The target is a DUF4296 domain-containing protein from a Bacteroidales bacterium.

Target sequence: MESKNRLVIVFFVVVTLLFSCNKKQKEIPAEIIQKDSMVNIIVDLHLADAILLNPLTQSKISDISSNRLYKTVLDKYNITRERFNKSIDYYAETPAVLDSIYDKVIEQLSLIESKGYNDSLQIK

Starting minibinder sequence: SDYKRGARIFRAYTKALETLAREGNLEAIDEVFASFERAMREIFGGLAVGDLFLRMFRPLYERARREVEERR

Folding the sequences together gives this model.
């Protein structure tokens, strides 16, 4: 009788802990861009810069061209520069988190380069 | 590639900020920021990625500076 009560109490505590673990997912403030979206935006910024490196697009005022491509990328996601900057500030509060975002950026860019390399190997 | 080089420089400068903040060396913290800005302009001059790295580094620099100022 009493040993069954201890097992029930232990089982109840374990079940409660499991439910707490599921409920304890970190939520970020609504105005902060999700990490996966940050990765996608930053990848697109790198791809936009690759367009600027084209010799045929040489510009006297490259800073203006860079600002336009930056805005174009953010507009694709319906994100203001202010919201993007706030999101950077938020993730920079824990530098390891910002670093992990950029690790995923590098991973995505490497996959894109690898895909282009494989395509060029198929061309005779 | 330049984006991998930029990321390595960013990480190295972030570690330098942490060390200099622990040492309380405010003048070196300001010099590290100026040096990072020069490096980003040299590698990525006029490119959006250079501006992005600077934008990511600024809050780290400001925090390092603030930590030293609050101790003084």
């Amino acid at each position: 009788m009493e040993s069954k009560n201890r097992l029930v109490i232990v089982f109840f505590v374990v079940v409660t802990l499991l439910f707490s673990c599921n409920k304890k997912q970190k939520e970020i403030p609504a105005e902060i861009i999700q990490k996966d979206s940050m990765v996608n935006i930053i990848v697109d910024l790198h791809l936009a810069d690759a367009i600027l490196l084209n010799p045929l697009t040489q510009s006297k005022i490259s800073d203006i061209s860079s600002n336009r491509l930056y805005k174009t990328v953010l507009d694709k996601y319906n994100i203001t520069r202010e919201r993007f900057n706030k999101s950077i500030d938020y993730y920079a509060e824990t530098p390891a988190v910002l670093d992990s975002i950029y690790d995923k950026v590098i991973e995505q860019l490497s996959l894109i380069e690898s895909k282009g390399y494989n395509d060029s190997l198929q061309i005779k | 590639s330049d984006y991998k080089r930029g990321a390595r420089i960013f990480r190295a400068y972030t570690k330098a900020l942490e060390t200099l903040a622990r040492e309380g060396n405010l003048e070196a913290i300001d010099e590290v920021f100026a040096s990072f800005e020069r490096a980003m302009r040299e590698i990525f001059g006029g490119l959006a990625v250079g501006d992005l790295f600077l934008r990511m580094f600024r809050p780290l620099y400001e925090r390092a500076r603030r930590e030293v100022e609050e101790r003084r």

All structures and binding effects here are model predictions, so experiments could tell a different story.

After L47G and L52M, how well does this binder bind? Far less well, the prediction says. In the starting design, the binder's loop residue L47 rests against target D49 and L53, while its L52, in helix 3, meets target I42 and F84. The variant cannot be placed reliably on the target, so contacts cannot tell us which mutation matters. The starting design remains the reference, the best design so far.

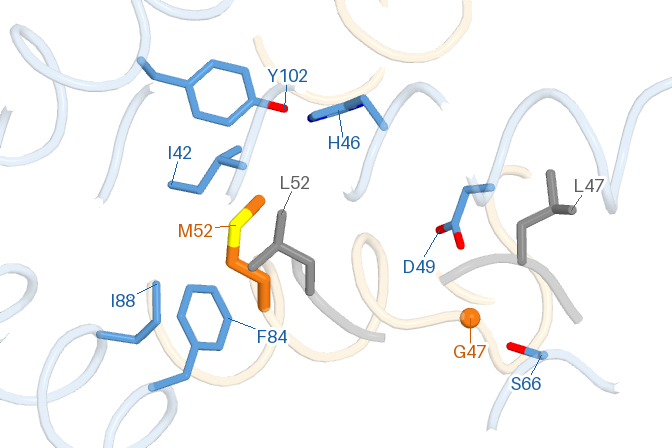
L47G and L52M near target I42, D49 and F84, with old side chains in gray, new ones in orange and target residues in blue. Dashes in these pictures mark polar contacts in a single prediction; the text counts only contacts that most of the models share.

Does the variant with R55T and P59A improve binding? Yes, it is a predicted improvement. In helix 3, binder T55 keeps the arginine's contact with target I88 but gives up its hydrogen bonds to N85 and salt bridge to D89. Binder A59 lies against target D89, where the proline touched A92, and binder D51 gains contacts with target Y70 and R81. Removing a mid-helix proline may help the helix settle, though neither mutation is tested alone. Both enter the reference.

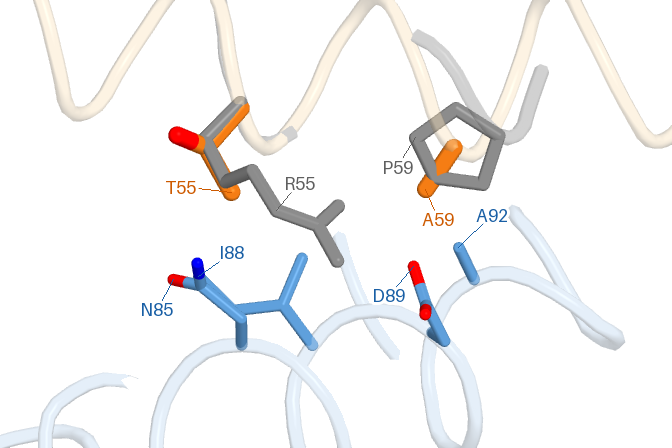
R55T and P59A beside target N85, I88, D89 and A92.

Do R11L and R63K weaken the interaction? Yes, the predicted loss is large. Binder R11, in helix 1, normally forms salt bridges with target D99 and D103, and binder R63, in helix 3, hydrogen-bonds to the backbone of target E93. Leucine cannot pair with the two acids, a plausible cost, but the variant yields no trustworthy bound structure to check.

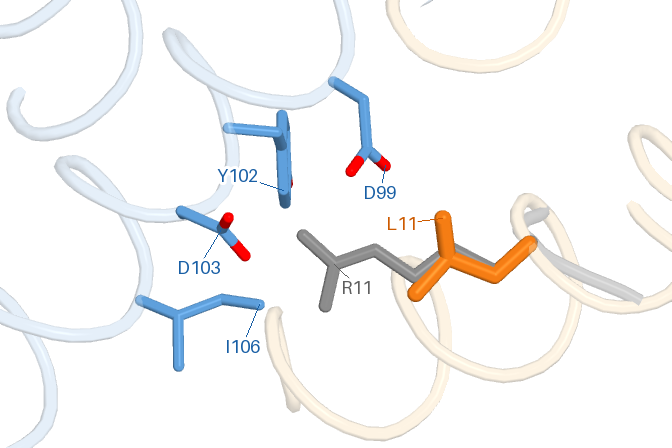
R11L overlaid on the earlier design's pose, near target D99 and D103.

With L47G and A48V, would the binder hold on more firmly? No, it is expected to hold about as firmly as before. Binder G47 only grazes target D49 and S66. Next door in helix 3, V48 keeps alanine's contacts with target D49 and Y70 and also reaches L45, S66 and L69. This extra packing brings the pair no net benefit, and the reference stays.

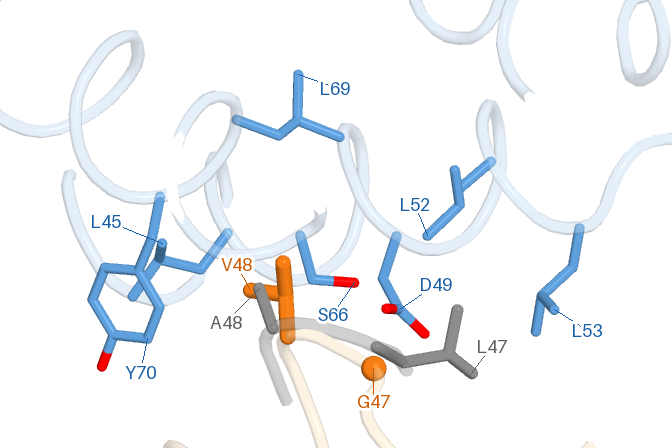
L47G and A48V among target L45, D49, L53, S66, L69 and Y70.

Would L52I and F53Y strengthen the binder's grip? No, the modelled grip is much weaker. Binder I52 still touches target I42 and L45 but loses F84. Its helix 3 neighbour Y53 keeps the ring contact with target Y102 and adds a hydrogen bond to it. Isoleucine's branching may fit poorly, or the added hydroxyl may be costly to bury.

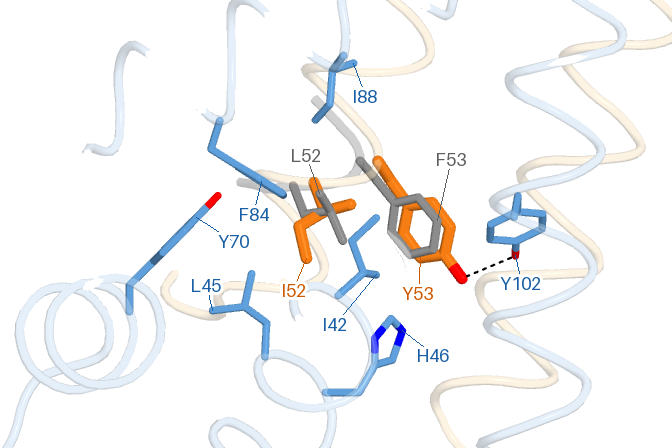
L52I and F53Y with target I42, L45, F84 and Y102.

After F53S alone, how well does the binder bind? It is predicted to bind far less well. Binder F53 lies against target Y102, whereas serine finds no lasting partner. Binder F10 picks up a contact with that tyrosine, but binder Y3 loses its contact with target H46 and its hydrogen bond to E113. A small polar side chain apparently cannot stand in for the hydrophobic ring.

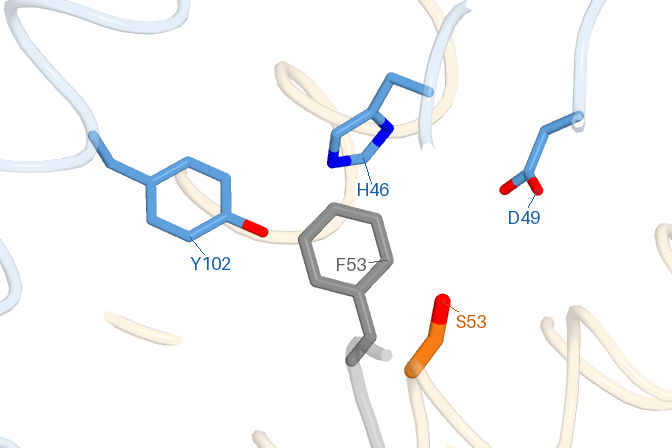
F53S near target H46, D49 and Y102.

Is the variant with F53H and A59L an improvement? No, it is a large predicted regression. Binder H53 leaves target Y102 and hydrogen-bonds to D49, while binder L59 touches target N85 and I88 in place of D89. The binder also shifts on the target. This fits a preference for phenylalanine at 53, although the bulkier residue at 59 could contribute.

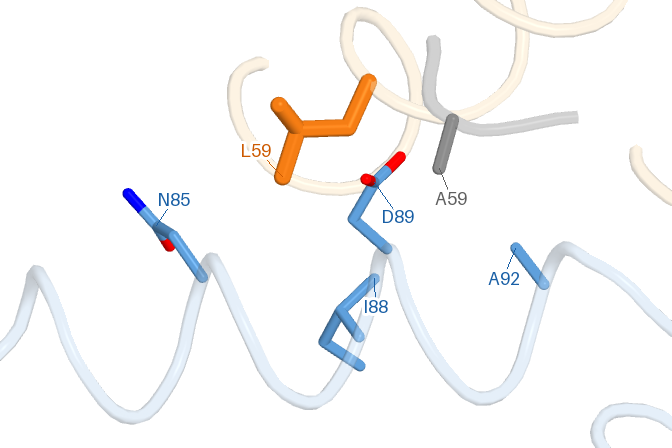
A59L beside target N85, I88, D89 and A92.

Do D2E and R11F, both in helix 1, weaken the interaction? Yes, severely in the prediction. Binder D2 has no stable target contact to lose, whereas replacing R11 removes the charge that pairs with target D99 and D103. The variant's placement is too uncertain to read new contacts. Both hydrophobic replacements of R11 have fared badly, which suggests its charge matters, though each came with another mutation.

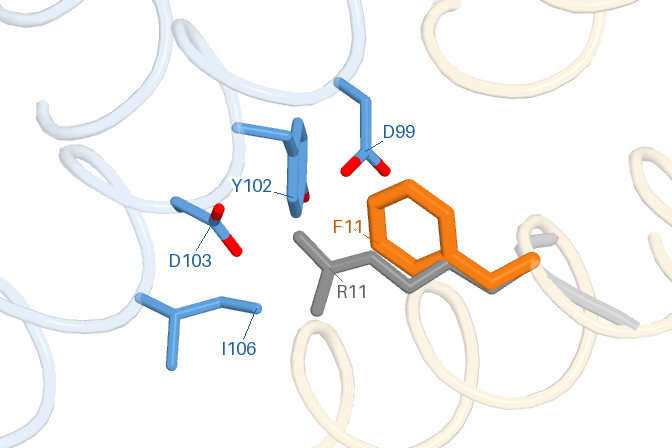
R11F overlaid on the earlier design's pose, near target D99, Y102, D103 and I106.

Had the binder carried Y3L, would it hold the target more firmly? No, less firmly, according to the model. From helix 1, binder Y3 touches target H46 and L109 and hydrogen-bonds to S110 and E113. Leucine retains only the H46 contact. Tyrosine probably suits this partly polar patch because it offers both a broad ring and a hydroxyl.

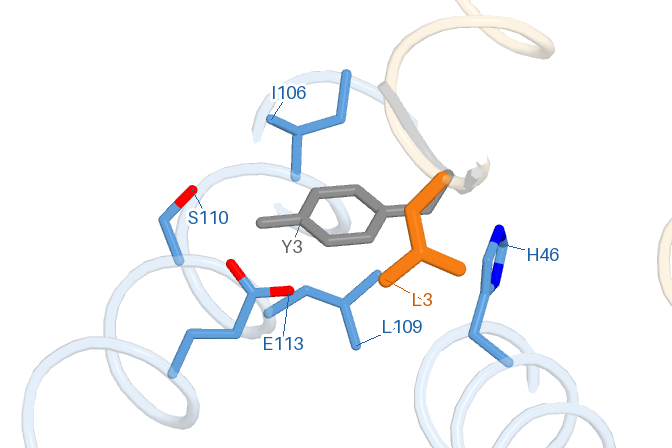
Y3L with target H46, L109, S110 and E113.

Would L52F and R66H strengthen the grip? No, they are predicted to weaken it greatly. Binder F52 keeps target I42 and F84 but trades L45 for Y102, which binder M56 stops touching. Farther along helix 3, H66 loses the arginine's salt bridge to target E93. The larger ring may disturb neighbouring packing, but the two effects are not separated here.

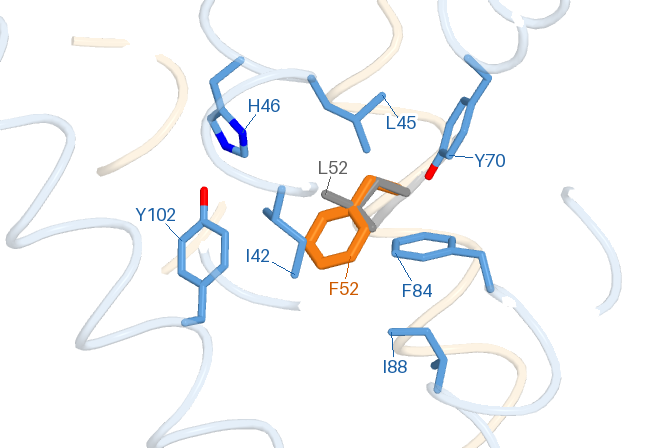
L52F among target I42, L45, F84 and Y102.

After L47M and A48E, how well does the binder bind? Much less well, by the model's estimate. Binder M47 keeps the leucine's contacts and adds target L52. Binder E48 gains a salt bridge to target R81 but loses alanine's backbone hydrogen bond to D49, and binder D51 comes away from target Y70. Another acid so close to target D49 and binder D51 may cost more than the new bridge repays.

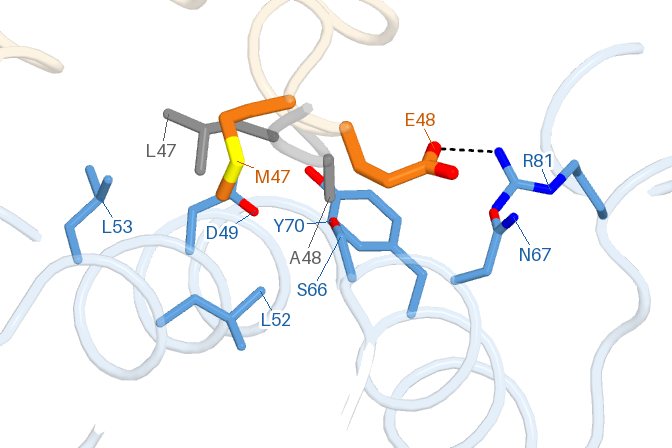
L47M and A48E near target D49, L52, L53, Y70 and R81.

Does L47G on its own improve binding? No, predicted binding is neither better nor worse, and the reference keeps L47. Glycine gives up packing against target D49 and L53 and merely brushes D49 and S66, so this loop side chain seems dispensable. That points to L52M as the likely problem in the first variant, although the reference has changed since then.

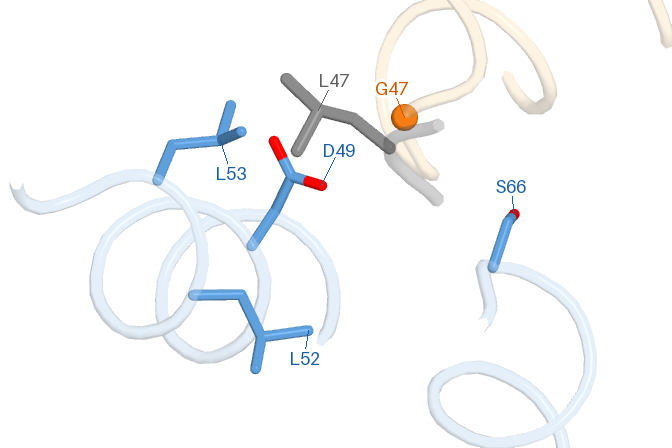
L47G beside target D49, L53 and S66.

Does E62K weaken the interaction? No, the computed interaction tightens. Binder E62, in helix 3, has no consistent partner on the target, while lysine forms a salt bridge with target D89. Reversing the charge likely adds attraction, and may remove some repulsion, at this acidic spot. The gain belongs to this single mutation, which joins the reference.

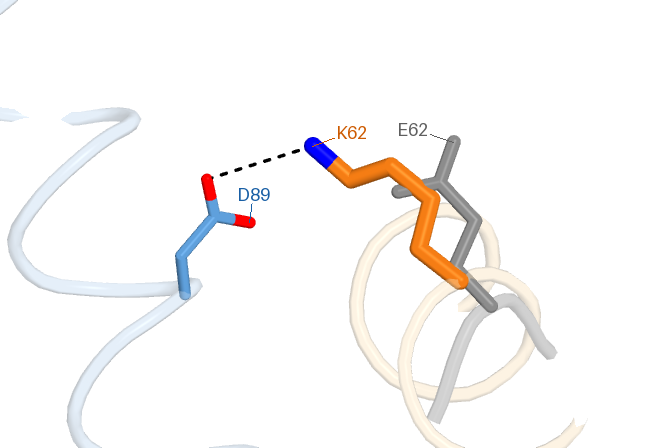
E62K next to target D89.

With L52Y and K62R, would the binder hold on more firmly? No, far less firmly in the prediction. Binder R62 preserves the salt bridge to target D89, while binder Y52 keeps target I42 and touches L45 but loses F84. Suspicion falls mainly on the tyrosine, which brings bulk and a hydroxyl into a hydrophobic patch, though it is not tested alone.

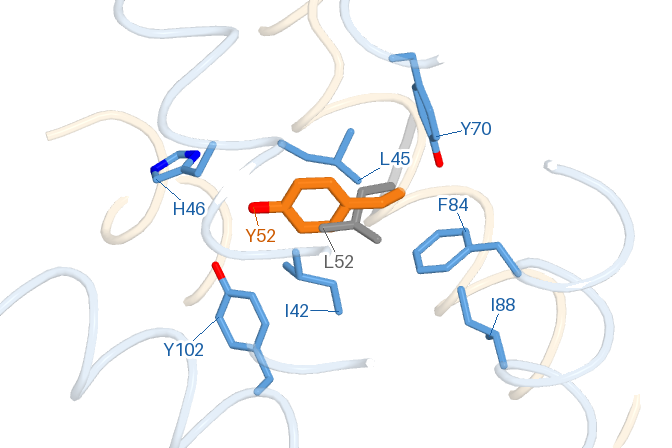
L52Y among target I42, L45 and F84.

Would A48P and V49S strengthen the binder's grip? Yes, predicted binding strengthens, and both mutations enter the reference. Binder P48 gives up target Y70 and a backbone hydrogen bond to D49, settling against the target's own A48 and L52. Binder S49 keeps valine's backbone bond to target D49 and replaces its packing with hydrogen bonds to H46 and D49. Proline is often comfortable at the start of a helix, as here, and serine suits these polar partners, so either or both may explain the gain.

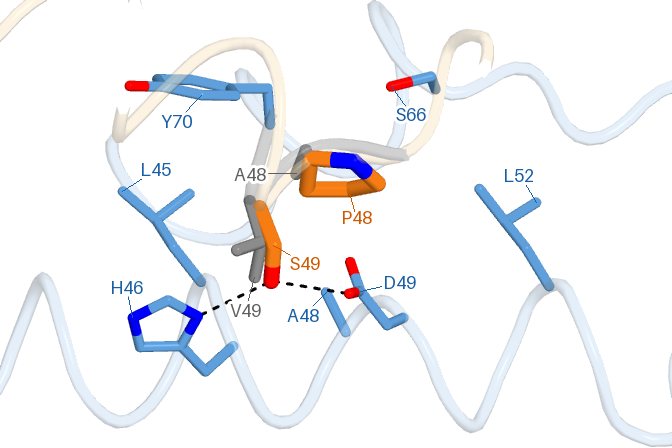
A48P and V49S with target H46, A48, D49 and L52.

After R66K, how well does the binder bind? About as well as before, the model predicts. Binder R66 forms a salt bridge with target E93, while lysine keeps the charge but makes no persistent contact. That particular bridge appears to add little, at least while the position stays positive. The reference keeps R66.

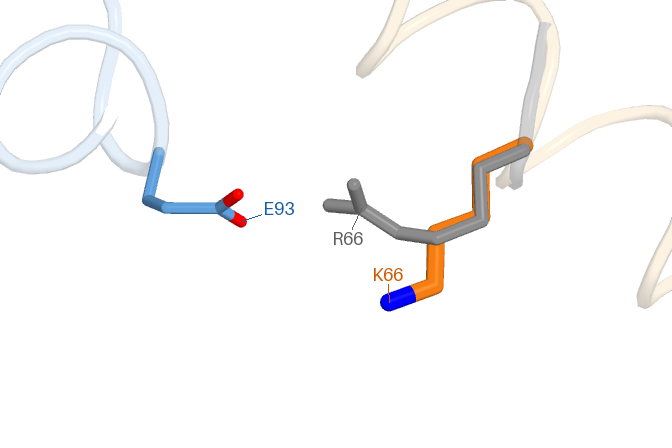
R66K next to target E93.

The best design overall carries A48P, V49S, R55T, P59A and E62K. It is predicted to bind far better than the start, and its interface is modelled with confidence.

Final sequence: SDYKRGARIFRAYTKALETLAREGNLEAIDEVFASFERAMREIFGGLPSGDLFLTMFRALYKRARREVEERR

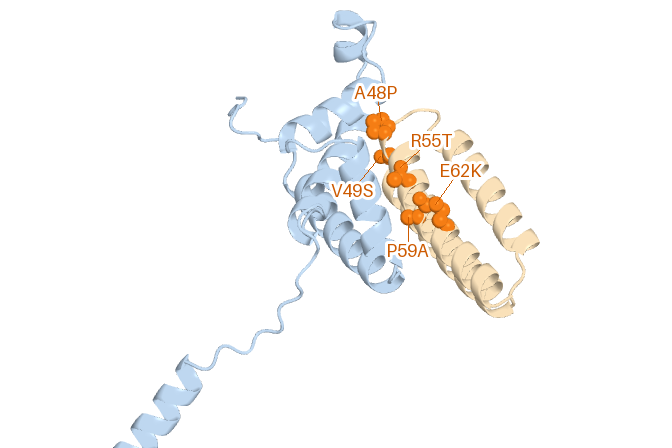
The whole final complex, with the target in pale blue, the binder in pale orange and side chains that differ from the start as orange spheres.

Against this target, the predictions favor a closely fitted hydrophobic centre on binder helix 3. That means leucine at 52 against target I42, L45 and F84, and phenylalanine at 53 against target H46 and Y102. Every variant that changes either fares far worse, though only F53S does so as a lone mutation. Binder M56 and L60 extend this surface but are never varied.

Around that centre, the predictions favor positive charges facing the target's acids: arginine at binder position 11 for D99 and D103, and lysine at 62 for D89. They also prefer tyrosine at binder position 3, within hydrogen-bonding reach of target E113. Compact residues do well as pairs on helix 3, with proline and serine at 48 and 49, and threonine and alanine at 55 and 59. Binder positions 47 and 66 tolerate glycine and lysine, respectively. The changes to avoid appear to be hydrophobic replacements for R11, an acid at 48, polar groups at 53 and reshaping the leucine at 52, even when the variant shows a new hydrogen bond or salt bridge.